# Designing an antibody Fv against HisH

The target is the imidazole glycerol phosphate synthase subunit HisH from Pseudomonadota.

Target sequence: MNIGVLNYGMGNIKSVLNAIDAVGYDAHVVAAAEQLAELTHLIIPGVGAFGNAMANLASAALLEAIHDHVQQGRPLMGVCLGMQLLATQGEEGGVNAGLDLIPGVVRHLEVDAPVPHVGWNALIHHQEHPIFQGVKKHVDFYFVHSYYFAAQDRRHVIAETEYGASFPVVVGRDNIVGVQFHPEKSQDNGLKILENFCEWDGRC

Starting Fv, with each chain numbered sequentially: VH: EVQLVQSGAEVKKPGESLKISCKASGYDFTDYFMGWVRQMPGKGLEWMGIIVPADLKTRYSPSFQGQVTISADKSISTAYLQWSSLKASDTAMYYCARGDILDFDMDYWGQGTLVTVSS VL: DIQMTQSPSSLSASVGDRVTITCQASQDVLRDLNWYQQKPGKAPKLLIYDADDLHTGVPSRFSGSGSGTDFTLTISSLQPEDIATYYCQQSRSSPSFTFGQGTKVEIK

A model of the two together, with the target as the first chain:
Amino acid sequence: MNIGVLNYGMGNIKSVLNAIDAVGYDAHVVAAAEQLAELTHLIIPGVGAFGNAMANLASAALLEAIHDHVQQGRPLMGVCLGMQLLATQGEEGGVNAGLDLIPGVVRHLEVDAPVPHVGWNALIHHQEHPIFQGVKKHVDFYFVHSYYFAAQDRRHVIAETEYGASFPVVVGRDNIVGVQFHPEKSQDNGLKILENFCEWDGRC
Amino acid sequence: EVQLVQSGAEVKKPGESLKISCKASGYDFTDYFMGWVRQMPGKGLEWMGIIVPADLKTRYSPSFQGQVTISADKSISTAYLQWSSLKASDTAMYYCARGDILDFDMDYWGQGTLVTVSS
Amino acid sequence: DIQMTQSPSSLSASVGDRVTITCQASQDVLRDLNWYQQKPGKAPKLLIYDADDLHTGVPSRFSGSGSGTDFTLTISSLQPEDIATYYCQQSRSSPSFTFGQGTKVEIK
């Protein structure tokens, strides 16, 4: 088993590594395309702007390697910014192409509530997924974001949250899953999400 | 440049109400949460609770739930700690501190507000 | 709530001595542990976050180590200005970011 956490210059790597270590798995930082080719599981973390993230991925020549990982049926998880990058495109900092792994557009939250969405919030589950095995319904996860993943296909929406409106916060397709919340900051329930991902073979 | 300036010392009697303040400057108030910490005379630090600036929701330590009210006014970058009916056991130093919304470390603290409650 | 137990509760050492303070969590807190210094009559100041990362402006004689349930703050060469009470705090279990009971450090 070879679990990689991608360093593409958008941070939040140490906390994710520490959380994976705590659930009994070894993960390591990867930053080059040849390192991705050896992985069984890939985690794309990060915080910050969609456009900067995509520019960093392109300049590090990581786009093809990420797509190759997915094409070989190997599990991929996007966390916070990393979830958003799974989309077709994003509107933060201008219109930028995403990884185009799950059809959709990342848009600014336009809700009757303060933005950014910062704090603890529960999920509205629409579908089962292996990452939620052993996780109780209605538990809280930690969110910090101003943009959300407007999924094109409702079949890819695993869970939403309520914050002035309902919007997707967990998306998934085949061996790809994304979470808008920070599992590494969501206490034991977040640790369980990461443990479940590490144990997932990419099949639903 | 980051400053948290708390309201002055208070001398109160049991049963009186009190609202103390913590005014933030030098940063965007909504980028950090604000926490409150109690220090009873000669004792250590006790975490009381936080307010999340974006939605003004509060989360309390269990021993302080229902005992105090934490609030904020974003328009003046000010957080508050409030008692509806003080007890002598509320005599303490009270600190506000800002916390990183991602890592939760408390990097700047107010100077403290001494609250004395005696018959 | 996660209980944080510091040891010793107080100590007295000479200038230049190595000082070690321990902190034990009742549950696994990963590396979500901070150290604070509170000088007499002053508000606390952050020294170390994430178990071993020095906060900006903290002298390099301070260091942190540990993970899980057992953590250590070390002062490699005690200085007169280090007279203070030191607190650990877990930042793992919101909203109860509990503190240790404190360790008072004095100069002989």

Every structure described here, and every gain, loss or tie, is computed rather than measured.

## Round 1: VH A54I and VL R92F

VH A54, in CDR-H2, only grazes target P114, P116 and V118. VL R92, in CDR-L3, rests against target Q187 and L191 and hydrogen-bonds to the backbone of E184 and Q187.

The predicted effect is strongly positive, and both changes are kept. VH I54 packs against the target loop P114–P116 and V118, while VL F92 retains Q187 and L191 without the arginine's hydrogen bonds. Both sites plausibly reward burial of nonpolar surface, though their contributions cannot be separated.

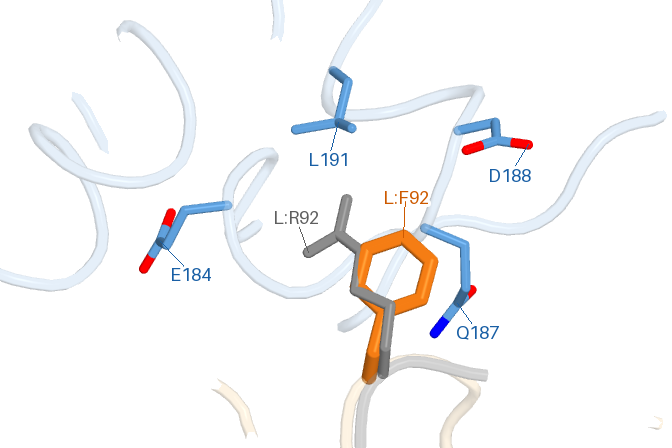
VL R92F near target E184, Q187, D188 and L191, with the old side chain gray, the new one orange and target residues blue. Each close-up shows one of several predicted models, with close polar atoms joined by dashes; a bond that most other predictions lack is treated as absent in the text.

## Round 2: VL L30M and F92L

VL L30, in CDR-L1, lies against the helical target residues A19, A22 and L191. VL F92 shares L191 and also covers Q187.

This variant scores far below the best design so far and is dropped. No reliable binding pose emerges. Both replacements remain hydrophobic, so shape may matter: methionine is more flexible than leucine, and leucine lacks the ring's broad face.

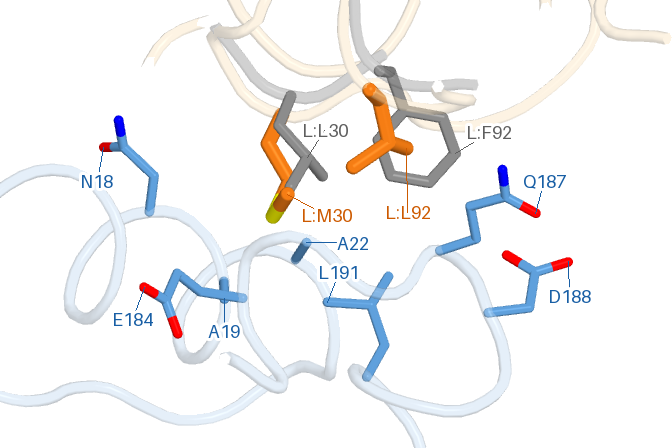
VL L30M and F92L near target A19, A22, Q187 and L191.

## Round 3: VH I101P and F104L

In CDR-H3, VH I101 touches the target strand residues V118 and V144 and makes a backbone hydrogen bond to Y142. VH F104 leans on Y142.

The variant is a poorer predicted binder and is set aside. VH P101 preserves the backbone bond but loses the packing, VH L104 hardly reaches Y142, and the salt bridge from VH D103 to target K185 disappears. Thinner coverage of the strands probably explains the decline.

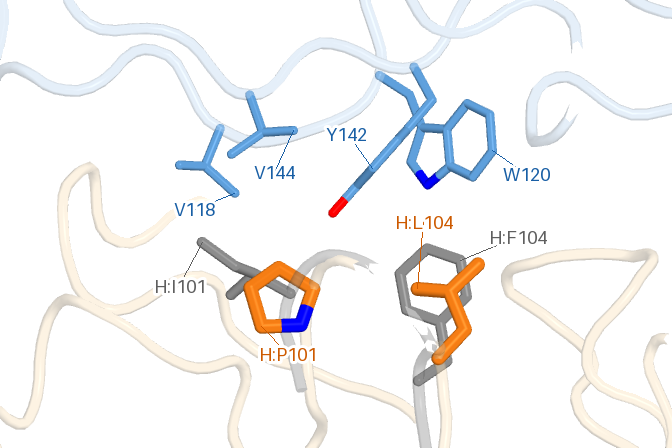
VH I101P and F104L near target V118, W120, Y142 and V144.

## Round 4: VL R31N and D50K

VL R31, in CDR-L1, contacts target N18 but sits close to the like charge of K14. VL D50, in CDR-L2, only brushes K14.

The pair comes out ahead in the prediction and is carried forward. VL N31 keeps the N18 contact, and VL K50 hydrogen-bonds to target S15. Relief of repulsion near K14 is a plausible reason, although the new bond may also help.

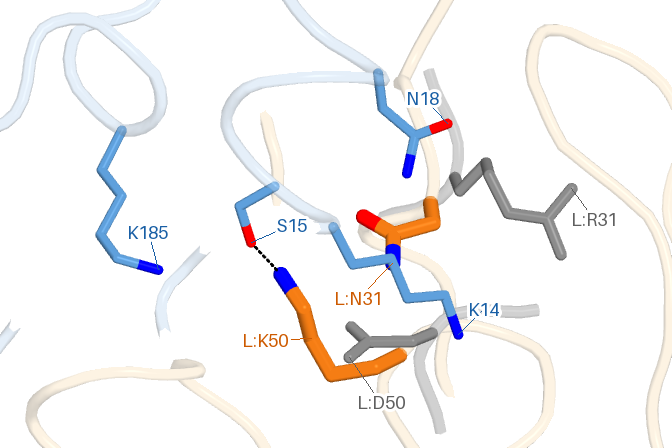
VL R31N and D50K near target K14, S15, N18 and K185.

## Round 5: VL F92Y and S96N

VL F92 sits against target Q187 and L191, whereas VL S96, also in CDR-L3, has no lasting target contact.

The pair is predicted to be harmless but no real improvement, so it is not kept. VL Y92 preserves the packing and adds hydrogen bonds to Q187 and D188; VL N96 remains out of contact. The new bonds may merely repay the cost of removing water from polar groups.

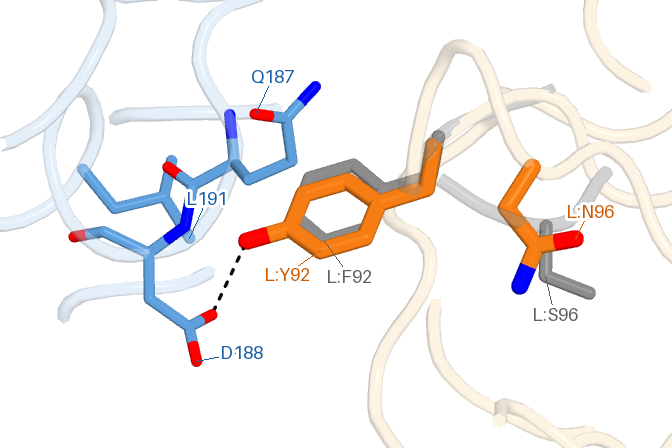
VL F92Y and S96N, with target Q187, D188 and L191.

## Round 6: VH L102E and VL S94P

VH L102, in CDR-H3, hydrogen-bonds through its backbone to target K185. VL S94, in CDR-L3, rests on target W120.

The predicted effect is negative, and neither change stays. VH E102 forms a salt bridge with K185 while VH D103 loses its own, so the charge pairing apparently just changes hands. VL P94 contacts W120 and Q187, but its rigid ring and missing hydroxyl could also carry a cost.

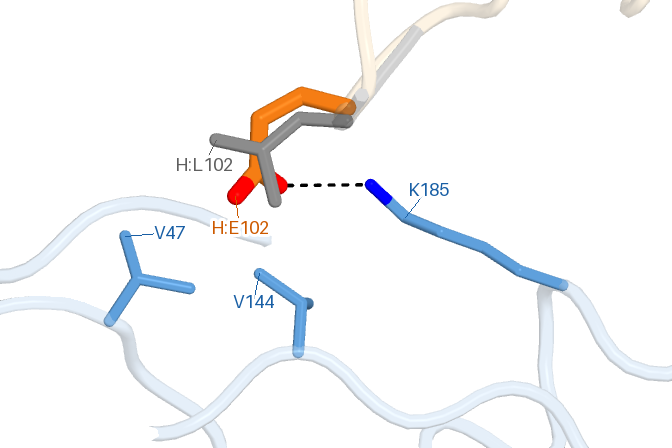
VH L102E near target V47, V144 and K185.

## Round 7: VH I54K and I101T

VH I54 covers target P114, V115 and P116. VH I101 packs against V118 and bonds through its backbone to Y142.

This design falls behind in the prediction and is discarded. VH K54 and T101 keep the same partners, so the contacts alone do not explain the loss. A charge and a hydroxyl may suit these nonpolar surfaces less well than isoleucine does.

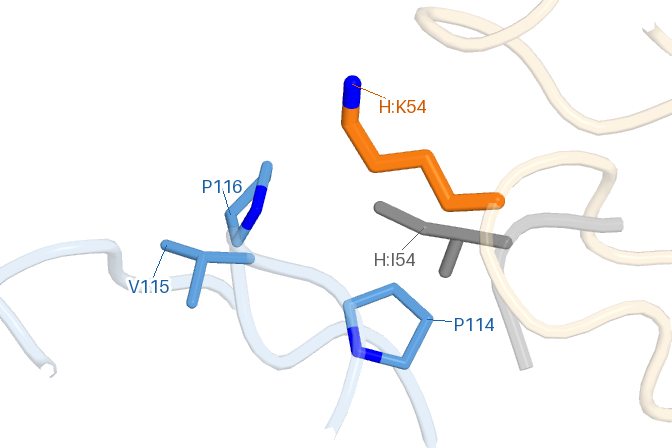
VH I54K beside target P114, V115 and P116.

## Round 8: VH L102F and F104S

VH L102 holds target K185 by a backbone hydrogen bond, and VH F104 lies against the aromatic target residues W120 and Y142.

The combination is predicted to be very harmful and is dropped. The model finds no convincing placement for the Fv. Replacing a ring with serine likely strips packing from W120 and Y142, though this round alone cannot clear the bulkier VH F102.

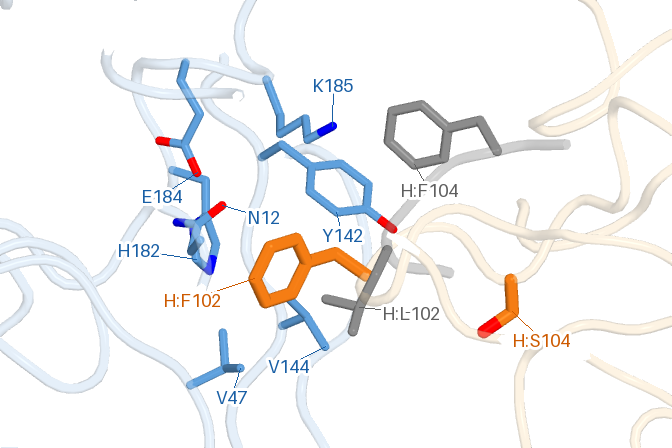
VH L102F and F104S near target V47, Y142, H182 and K185.

## Round 9: VH G99V, VH L102F and VL S91T

Neither VH G99 in CDR-H3 nor VL S91 in CDR-L3 steadily touches the target. VH L102 has its backbone bond to target K185.

The result is a better predicted binder, and all three changes are adopted. VH F102 keeps that bond and packs against V47, H182 and K185, although the VH D103 salt bridge is lost. VH V99 and VL T91 make no steady contact but might support their loops. The ring's added packing is a plausible, unisolated cause, and its acceptance here points to VH F104S as the problem in round 8.

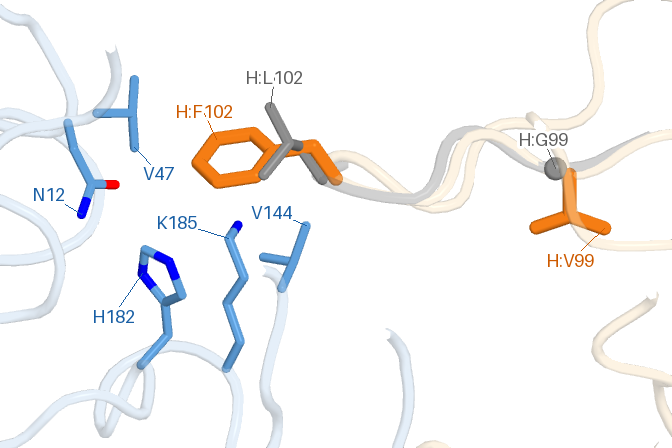
VH L102F and G99V, with target V47, V144, H182 and K185.

## Round 10: VH D55E, VH I101F and VL F92Y

VH D55, in CDR-H2, skims target V118 and Y163. VH I101 engages V118 and Y142, and VL F92 covers Q187 and L191.

The trio scores far below the best design so far and is not retained. The VH partners are unchanged, and VL Y92 again bonds to D188, so the contacts offer little explanation. Since tyrosine was tolerated in round 5, suspicion falls on the VH changes, perhaps a ring fitting awkwardly at 101.

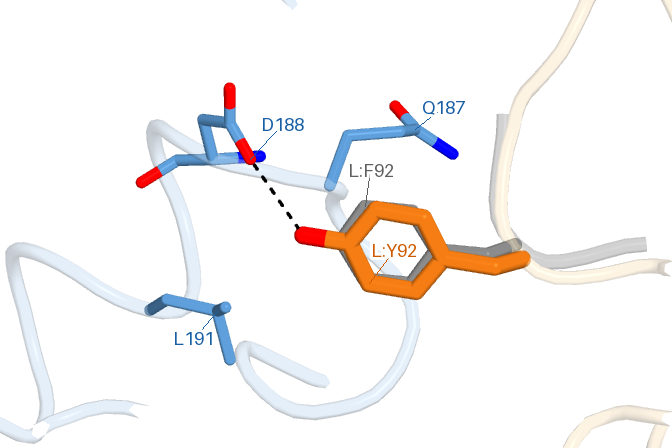
VL F92Y beside target Q187, D188 and L191.

## Round 11: VH P53V, K57D and D105S

VH P53 and K57 in CDR-H2, and VH D105 in CDR-H3, all lack persistent target contacts.

The predicted effect is about neutral, and the best design so far stands. The replacements also stay clear of the target. Elsewhere, VH V52 and R59 gain contacts with target W120 while VH F102 loses its bond to K185, shifts that may offset one another.

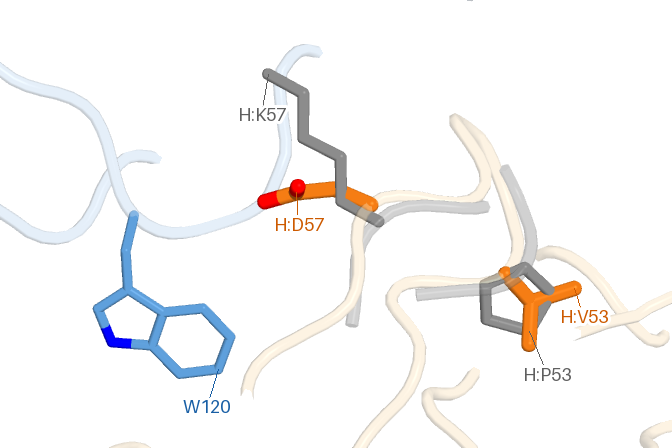
VH K57D and P53V, with target W120.

## Round 12: VH D55N, VH K57D and VL K50D

VH D55 lightly touches target V118 and Y163, and VH K57 has no steady partner. VL K50 now sits near the like charge of target K185.

The variant comes out level in the prediction and is not adopted. VH N55 bonds to the V118 backbone, VH D57 stays out of contact, and VL D50 grazes K14, which gains a salt bridge with VL D53. That the reversal at VL 50 is tolerated hints that VL R31N mattered more in round 4, though the accompanying changes could mask a cost.

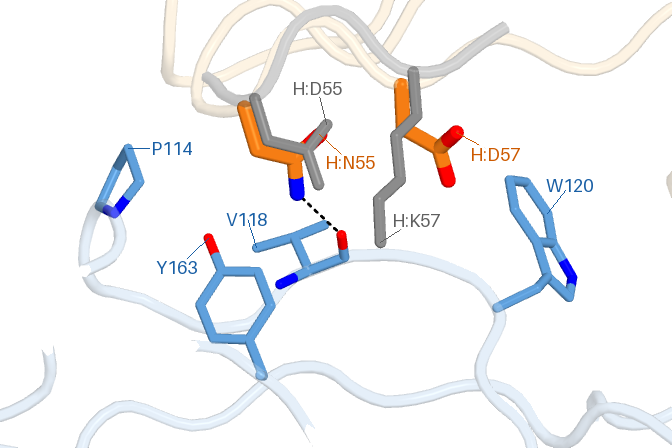
VH D55N and K57D, with target P114, V118, W120 and Y163.

## Round 13: VH I54V and VL F92M

VH I54 packs against target P114 and P116, and VL F92 against Q187 and L191.

This is a much poorer predicted binder, and both changes are dropped. The shorter VH V54 no longer packs on P116. VL M92 keeps its partners, but VL S94 loses a hydrogen bond to target W120. Reduced reach at VH 54 and the missing ring at VL 92 could each contribute.

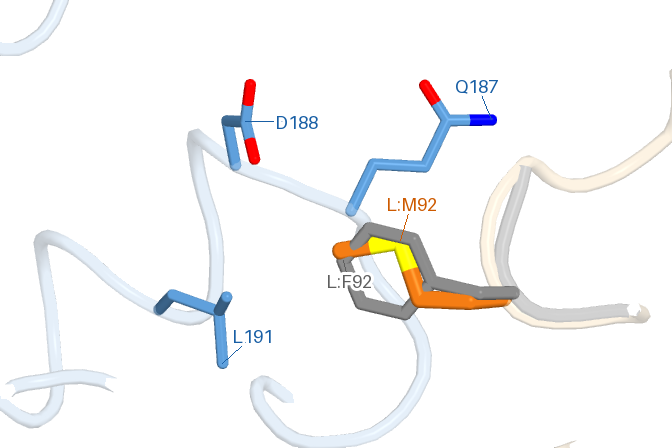
VL F92M beside target Q187, D188 and L191.

## Round 14: VH F33V, V52T and D55I

VH F33, in CDR-H1, spans target V118, W120 and Y142. In CDR-H2, VH V52 only brushes V118, and VH D55 skims V118 and Y163.

The predicted effect is strongly negative, and the changes are discarded. No dependable pose is found. Losing the VH F33 ring is the likeliest cause, since the other two residues contribute little contact, but it is not tested alone.

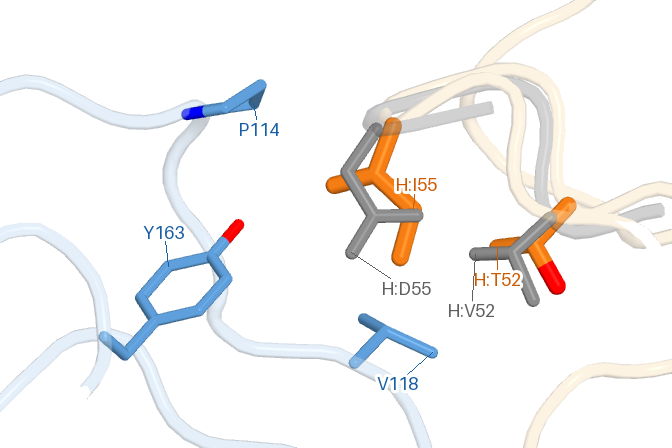
VH D55I and V52T near target P114, V118 and Y163.

## What the predictions favor against HisH

The best design overall comes from round 9. It carries VH A54I, G99V and L102F with VL R31N, D50K, S91T and R92F, and it scores far above the starting Fv, with a confidently modelled interface.

Final Fv: VH: EVQLVQSGAEVKKPGESLKISCKASGYDFTDYFMGWVRQMPGKGLEWMGIIVPIDLKTRYSPSFQGQVTISADKSISTAYLQWSSLKASDTAMYYCARVDIFDFDMDYWGQGTLVTVSS VL: DIQMTQSPSSLSASVGDRVTITCQASQDVLNDLNWYQQKPGKAPKLLIYKADDLHTGVPSRFSGSGSGTDFTLTISSLQPEDIATYYCQQTFSSPSFTFGQGTKVEIK

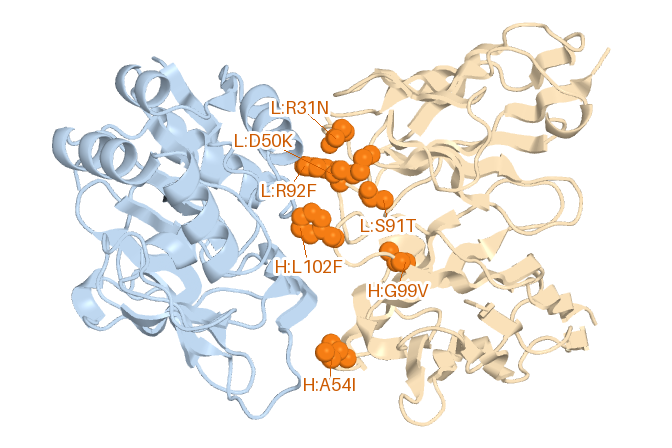
The whole final complex, with the target pale blue, the binder pale orange and side chains that differ from the start as orange spheres.

Because changes came in groups, preferences at single positions remain inferences. The predictions favor aromatic rings at VH 33 and 104 over target W120 and Y142, isoleucine at VH 101 against V118, and isoleucine at VH 54 along P114 and P116. Phenylalanine at VH 102 suits V47, H182 and K185. VL 92 appears to need a ring over Q187 and L191, with tyrosine offering no evident advantage over phenylalanine.

Along the target helix bearing K14, N18 and A19, the favored design has leucine at VL 30 and neutral asparagine at VL 31. It also retains salt bridges from VL D52 to K14 and from VH R59 to D140, and hydrogen bonds from VL S94 to W120 and Q187.

The predictions argue against shrinking the aromatic residues, putting polar side chains on the nonpolar patches, or placing positive charge at VL 31 near K14. They give little reason to trade well-fitted packing for an extra hydrogen bond or salt bridge.